Nanobody replacements against ribosomal protein bS20c

A lysine stands out from a helix near the C-terminus of small ribosomal subunit protein bS20c, our target, offering a positive charge among alanines and leucines. A neighbouring helix and a loop make up most of the remaining site. Every structure and outcome here is computed, and none has been measured at the bench.

Target: MANTKSALKSIKKSTRNYIRNRSNKSAVRTIYKRCVNSIAEYTDDTASKVQHQLNFTYSKLDKAVKQGIYHKNKAARKKAQLARLLKLKLNN

Starting nanobody: EVKLVESGGGLVQPGGSLRLSCAASGSISSFLRIGWYRQTPGKQRDLVADIVGFGVIFYGDSVKGRFTISRDNTKNTVYLQMNSLKPEDTAVYYCYGKISRRTQYWGQGTQVTVSS

Co-folded model of the target and the binder:
């Protein structure tokens, strides 16, 4: 019979890791949504703030890949979506 | 106020290569878009390539796979490596950059001629 104490520690560790990863994924989605809204509300007066939010969001998408939360292809698609939205706002 | 200066244009045979440079008088990290357009006589300027935000690259359909845009922030310079050149690539190539929707800068243009 397997060591019950060791099995319980393994379950606790897996549960803790799952909750942390879900929370990190939710945070990345929130940051992405804020960036979309920042681009949607773009004015020339907010150009610098939009640039900072975009940089921050790209950094968080890259971190999500390093953490195993996102595949690199998903992060690349999200970055491209944000860049396309920004490009539309910059074209008059 | 930023000044953009292109160089590297010239005459080249089909299948050849050229590398265009665009030197900026200020920091290129402040641009939300920076890249290249080209214009043939009697036509509007067409997108060749640009870098948007912090590194997402878009290419015009006719140049994908043949042209590569890059930048060197330490030299405040944007490059366009043009390979497998065709007569249809003959145009004046313009560097451009946008800091905001209404604030943009254009270089003077550099002629690229691809002729057999």

Numbering runs sequentially along each chain, with no antibody scheme. The lysine is target K87, which meets the binder's CDR1 and CDR2, while CDR3 lies along the loop carrying target Y42 and D44. Each step modifies the incumbent, the best design so far.

Step 1. S30A/I99D alters a CDR1 serine that grazes target Q51 and a CDR3 isoleucine that grazes target A47. Once both are in the sequence, predicted affinity is lower. The variant has no reliable placement. An aspartate may be unwelcome near target D44, but the replacements cannot be judged separately. The starting design stays.

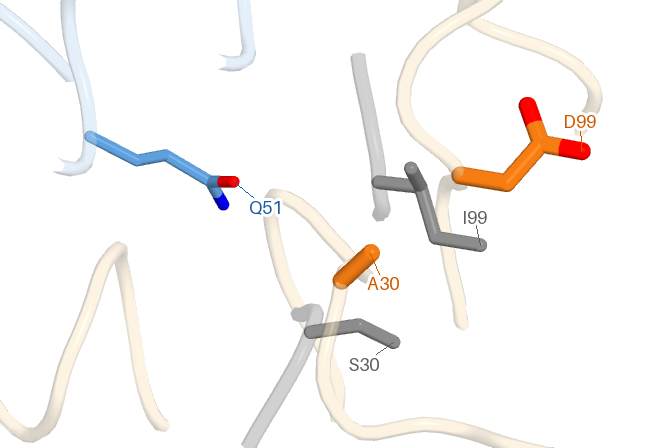
S30A/I99D beside target Q51, with old side chains gray, new ones orange and target residues blue. Here and below, any dashes link polar atoms that lie close in one sampled model; the discussion ignores those that don't recur across predictions.

Step 2. R33K/F54L changes R33 in CDR1, which lies against target K87 and L90 and hydrogen-bonds to N91, and F54 in CDR2, which rests on target Q51, L54, N55 and Y58. Carrying both, the binder is expected to attach about as firmly. The lysine only brushes the target and the leucine keeps just N55 and Y58, so the lost contacts seem worth little on balance. Neither is kept.

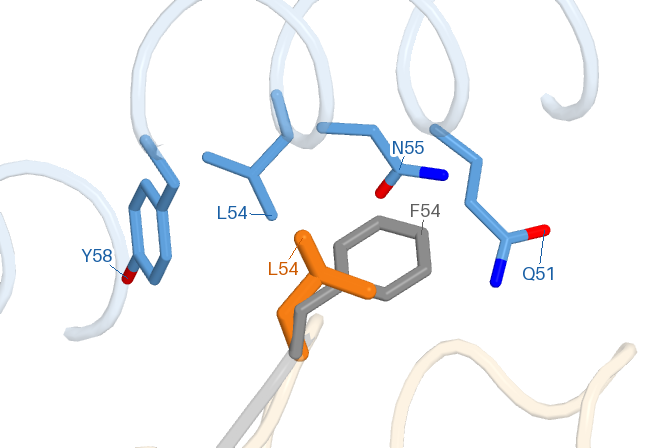
F54L with target Q51, L54, N55 and Y58.

Step 3. F54G strips that same phenylalanine from the target's Q51–Y58 helix. Following this replacement, the modelled complex is far more stable. The glycine hardly reaches target N55, while binder V52 now meets K87. Probably a bulky side chain crowds the helix, or glycine lets CDR2 turn more comfortably. F54G enters the incumbent.

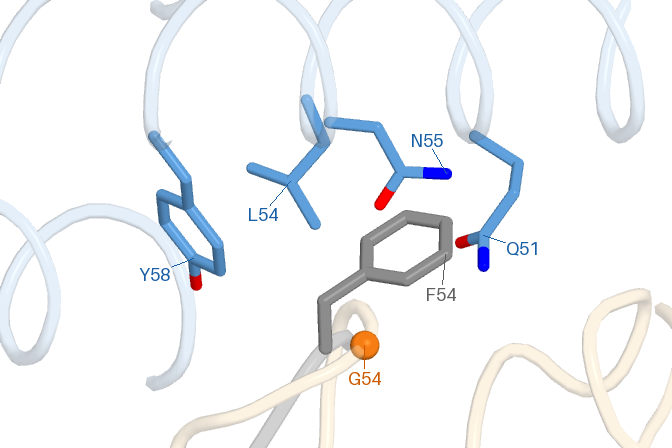
F54G with target Q51, L54, N55 and Y58.

Step 4. D50R/V56I replaces two CDR2 residues: D50, salt-bridged to target K87, and V56, nestled against target Y58, K79, A80 and A83. The predicted binding outlook is strongly negative. No dependable pose emerges, and the pair is dropped. An arginine facing K87 would turn attraction into repulsion, though the larger isoleucine may also contribute.

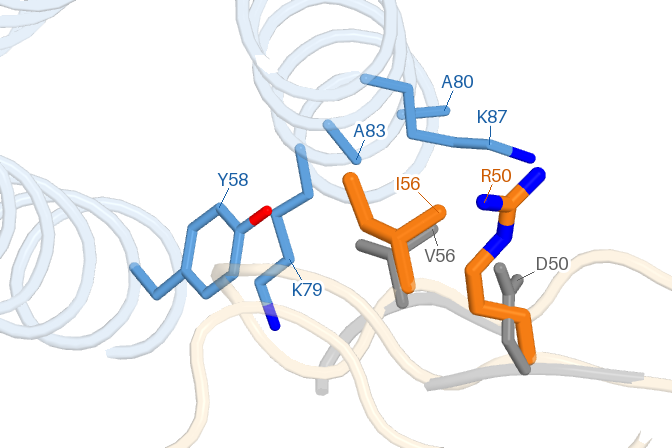
D50R/V56I laid onto the incumbent's pose, with target Y58, K79, A80, A83 and K87.

Step 5. D50Y/V56F puts aromatic rings in place of the same salt-bridging aspartate and packed valine. If they are introduced, binding is predicted to weaken sharply. Again the binder cannot be placed with confidence, so the incumbent stands. Both pairs remove K87's partner and enlarge position 56, and either could be responsible.

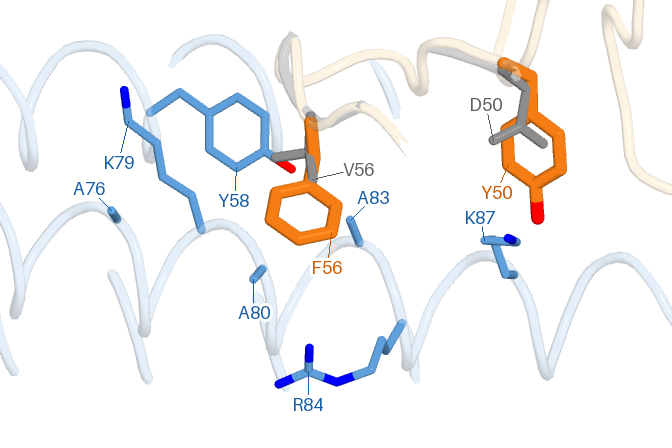
D50Y/V56F laid onto the incumbent's pose, with target Y58, K79, A80, A83, R84 and K87.

Step 6. G53A adds a methyl group in CDR2, where the glycine skims target Q51, L54, Y58 and L86. Once it is in the sequence, computed affinity is higher. The alanine settles against Q51, and binder L32 trades target L86 for Y42. The methyl plausibly fills a small gap and steadies the loop. It is carried forward.

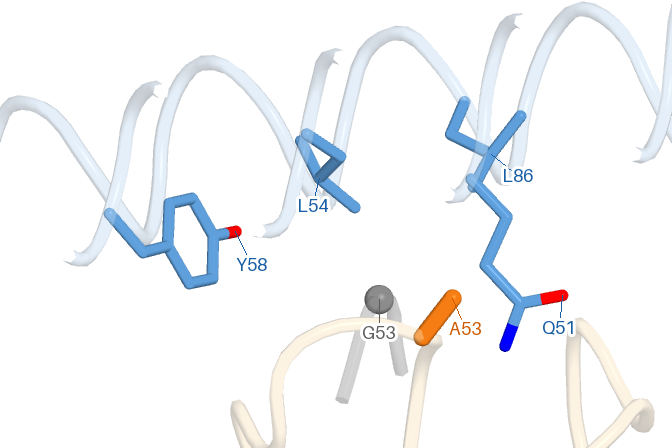
G53A with target Q51, L54, Y58 and L86.

Step 7. L32F/F58N changes L32 in CDR1, lodged among target Y42, Q51 and L90, and F58 in CDR2, lying across target A83, R84 and K87. Carrying both, the binder is predicted to attach much less firmly. Its placement is uncertain, but a ring may overfill the leucine's space, and asparagine would offer the helix little nonpolar cover. Both are discarded.

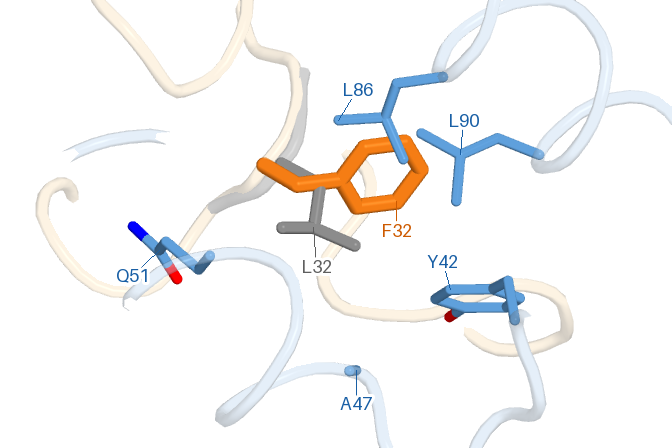
L32F laid onto the incumbent's pose, with target Y42, A47, Q51, L86 and L90.

Step 8. S29Y/R101L alters S29 in CDR1, whose backbone bonds to target Q51, and R101 in CDR3. The arginine makes backbone hydrogen bonds with target Y42, D44 and K89 and leans on Y42, L90 and N92. Following this pair, the modelled complex is far less stable. The tyrosine merely brushes Q51. The leucine still touches Y42, D44 and L90 but loses the bonds to Y42 and K89, suggesting that nonpolar contact alone is a poor substitute. The incumbent holds.

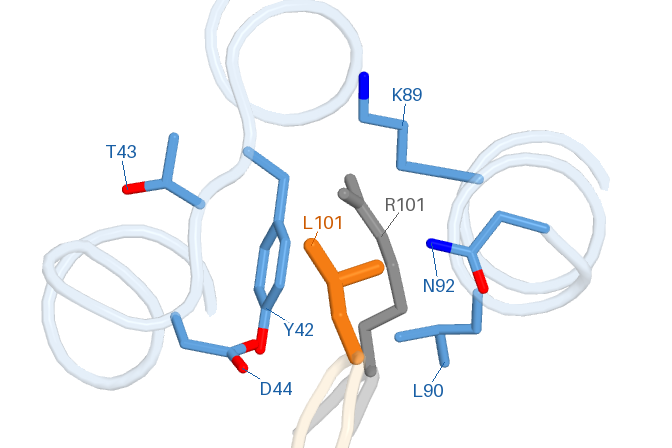
R101L with target Y42, D44, K89, L90 and N92.

Step 9. A53I/G55W enlarges two CDR2 residues, the alanine on target Q51 and a glycine just reaching target Y58. The computed outlook for binding is strongly negative. Isoleucine meets target L54 and Y58, tryptophan also meets Y58, and binder L32 loses Y42. The extra bulk may shift the binder out of its best fit, and the pair is set aside.

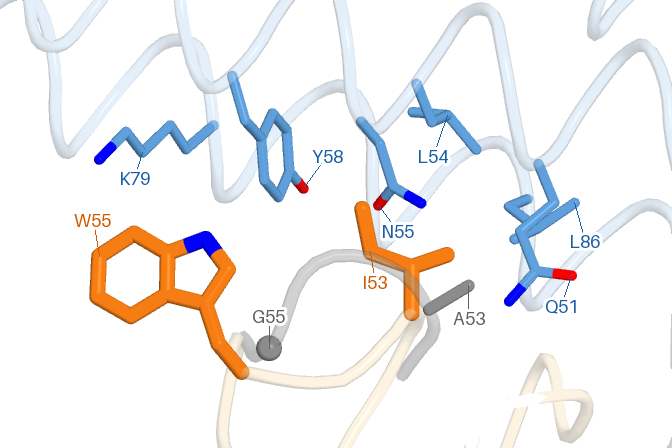
A53I/G55W with target Q51, L54, N55, Y58, K79 and L86.

Step 10. F58L/R101S shrinks the binder's ring over target A83, R84 and K87, and its arginine spanning target Y42 to N92. If both are introduced, predicted binding weakens greatly. No trustworthy pose remains, perhaps because two separate supports are trimmed together. Neither is kept.

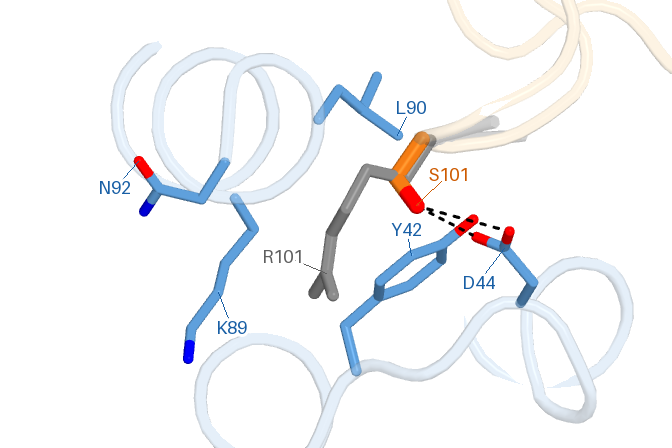
R101S with target Y42, D44, K89, L90 and N92.

Step 11. G54L/R102Y replaces the glycine skirting target L54, N55 and Y58, and a CDR3 arginine that rests on target D44 and bonds to it through the backbone. Once these are in, expected affinity is much lower. The binder finds no convincing position. Renewed crowding at binder position 54 would fit step 3, although the tyrosine may share the blame. The incumbent stays.

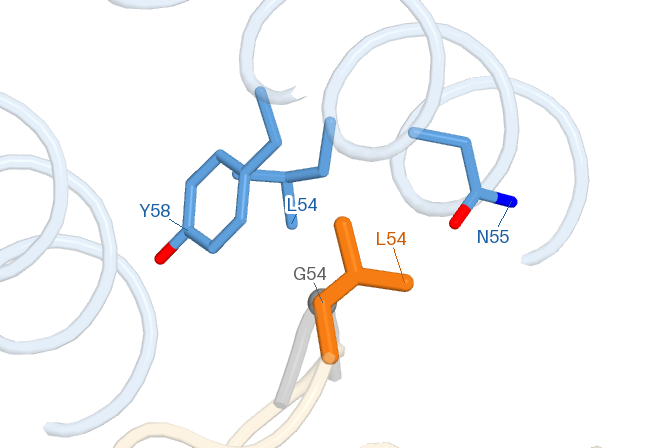
G54L with target L54, N55 and Y58.

Step 12. R33W/K98F replaces the arginine beside target K87, L90 and N91, and a CDR3 lysine resting on L90. Carrying these rings, the binder is predicted to attach less firmly. They keep those neighbours, and binder R102 gains a salt bridge to D44, but binder L32 loses Y42 and L90, and R101 also leaves L90. The rings seem to displace existing packing, and both are dropped.

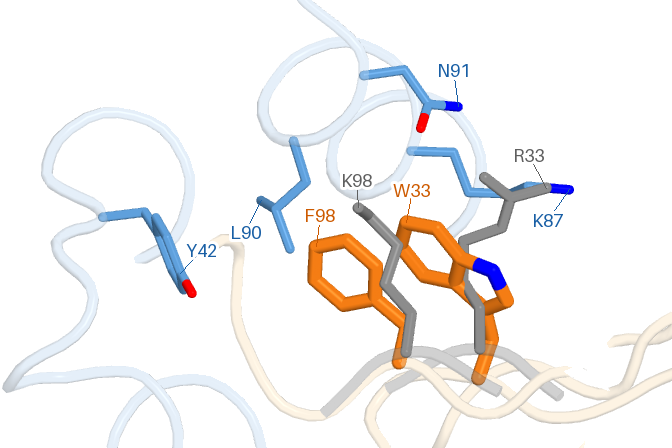
R33W/K98F with target Y42, K87, L90 and N91.

Step 13. S29L replaces the serine whose backbone bonds to target Q51. Following it, the modelled complex is about equally stable. The leucine scarcely touches Q51 and the bond is gone, so that bond probably matters little. Serine stays.

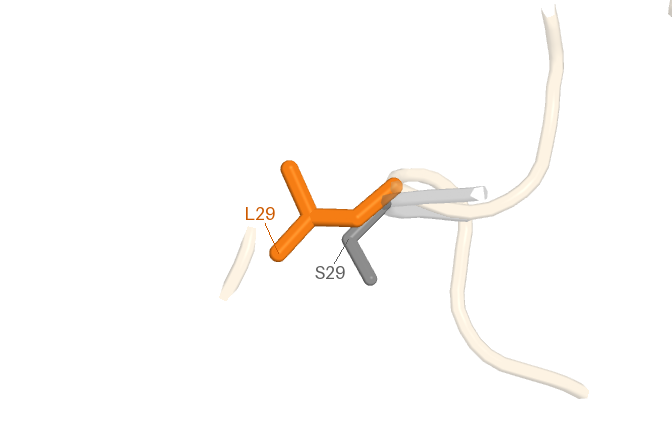
S29L, with no target residue close enough to draw.

Step 14. R33L/R102S replaces the arginine that bonds to target N91 and puts its charge near K87, and the arginine lying on target D44. The predicted binding outlook is positive. Leucine keeps the packing on K87 and L90, serine adds a hydrogen bond to D44 alongside the backbone one, and binder K98 now bonds to the L90 backbone instead of packing there. Relieving repulsion without tryptophan's bulk may help, as may the new bonds, but neither replacement is isolated. Both join the incumbent.

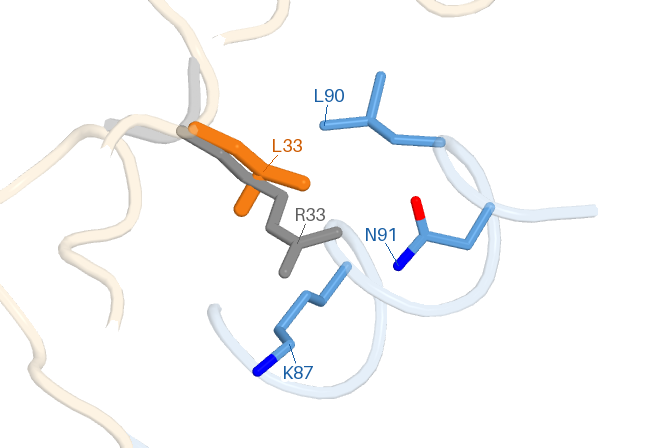
R33L with target K87, L90 and N91.

Step 15. S29G removes the side chain from the serine bonded to target Q51. If it is introduced, binding is expected to stay about the same. The bond survives, since it uses the backbone, and the incumbent is unchanged.

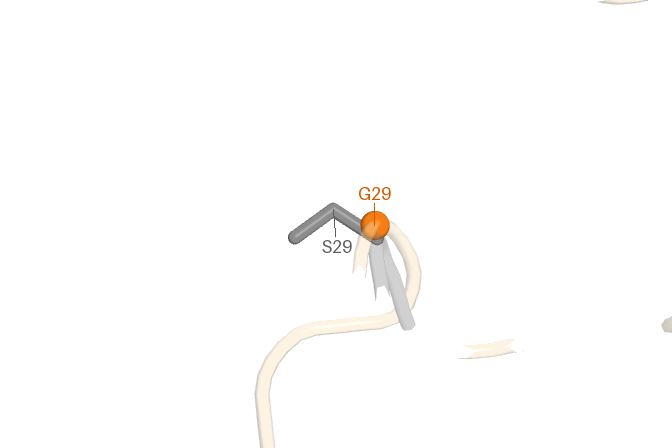
S29G, with no target residue near enough to show.

Step 16. S29Y puts a ring on that same residue by target Q51. Once it is in the sequence, predicted affinity is essentially unchanged. The backbone bond persists, and serine is retained. This points to R101L as the likelier cause of the loss in step 8, although the background now differs.

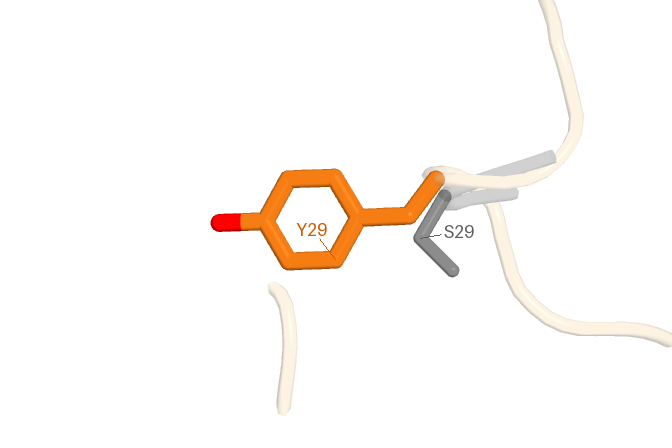
S29Y, with no target residue within drawing range.

Step 17. A53G removes the methyl resting on target Q51. Carrying it, the binder is predicted to attach less firmly. Glycine loses that contact and only skims target L54 and L86. This mirrors step 6 and supports a small gap that alanine fills, so alanine stays.

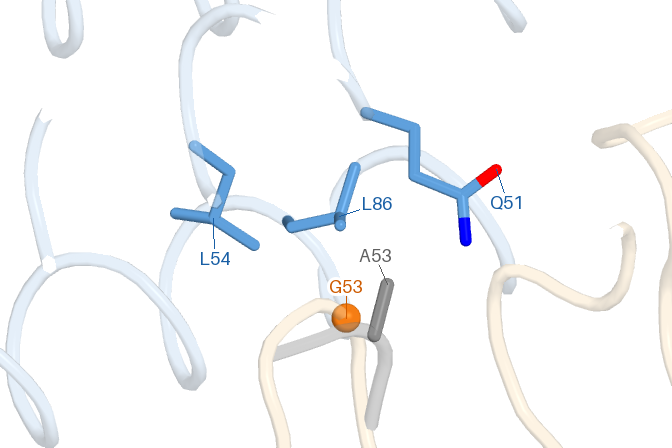
A53G with target Q51, L54 and L86.

Step 18. F31L changes a CDR1 phenylalanine that grazes target Q51. Following it, the computed complex is about as stable. Leucine is equally peripheral, and binder V52 loses its contact with K87 at no evident cost. The incumbent stands.

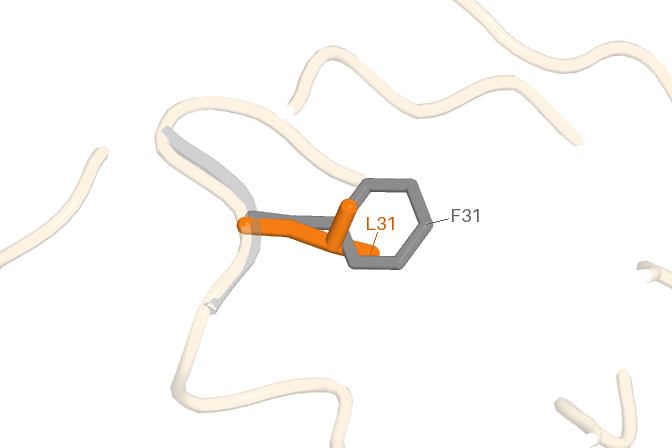
F31L, with no target residue close enough to appear.

The best design carries R33L/G53A/F54G/R102S. It has a confidently modelled interface and is predicted to bind far better than the start.

Final nanobody: EVKLVESGGGLVQPGGSLRLSCAASGSISSFLLIGWYRQTPGKQRDLVADIVAGGVIFYGDSVKGRFTISRDNTKNTVYLQMNSLKPEDTAVYYCYGKISRSTQYWGQGTQVTVSS

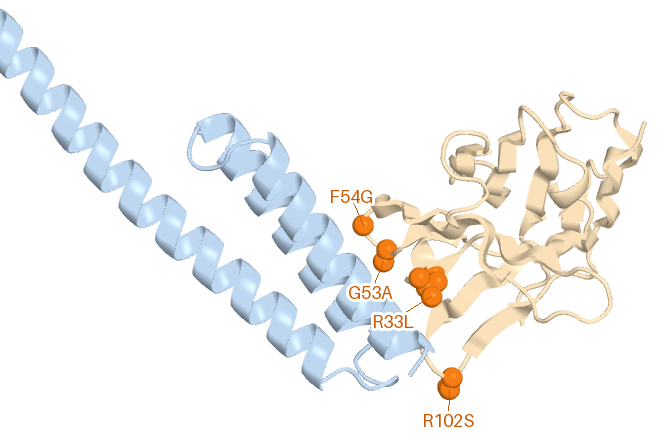
The final complex, with the target pale blue, the binder pale orange and side chains that differ from the start as orange spheres.

The predictions favor a compact CDR2 against the target's Q51–Y58 helix, with glycine at binder position 54 and alanine at 53. Along the K87 helix they favor keeping acidic D50 opposite the lysine, small nonpolar V56 over A80 and A83, and aromatic F58 across R84 and K87. Leucines at binder positions 32 and 33 cover target L90, while long, polar R101 and small, hydrogen-bonding S102 engage the target's Y42–D44 loop. The preferences outside positions 53 and 54 rest on paired replacements and are less certain. Binder positions 29 and 31 appear tolerant. The predictions argue against bulk at 53–56, rings at 32 or at 33 and 98 together, shortening R101, and leaving target K87 without its acidic partner.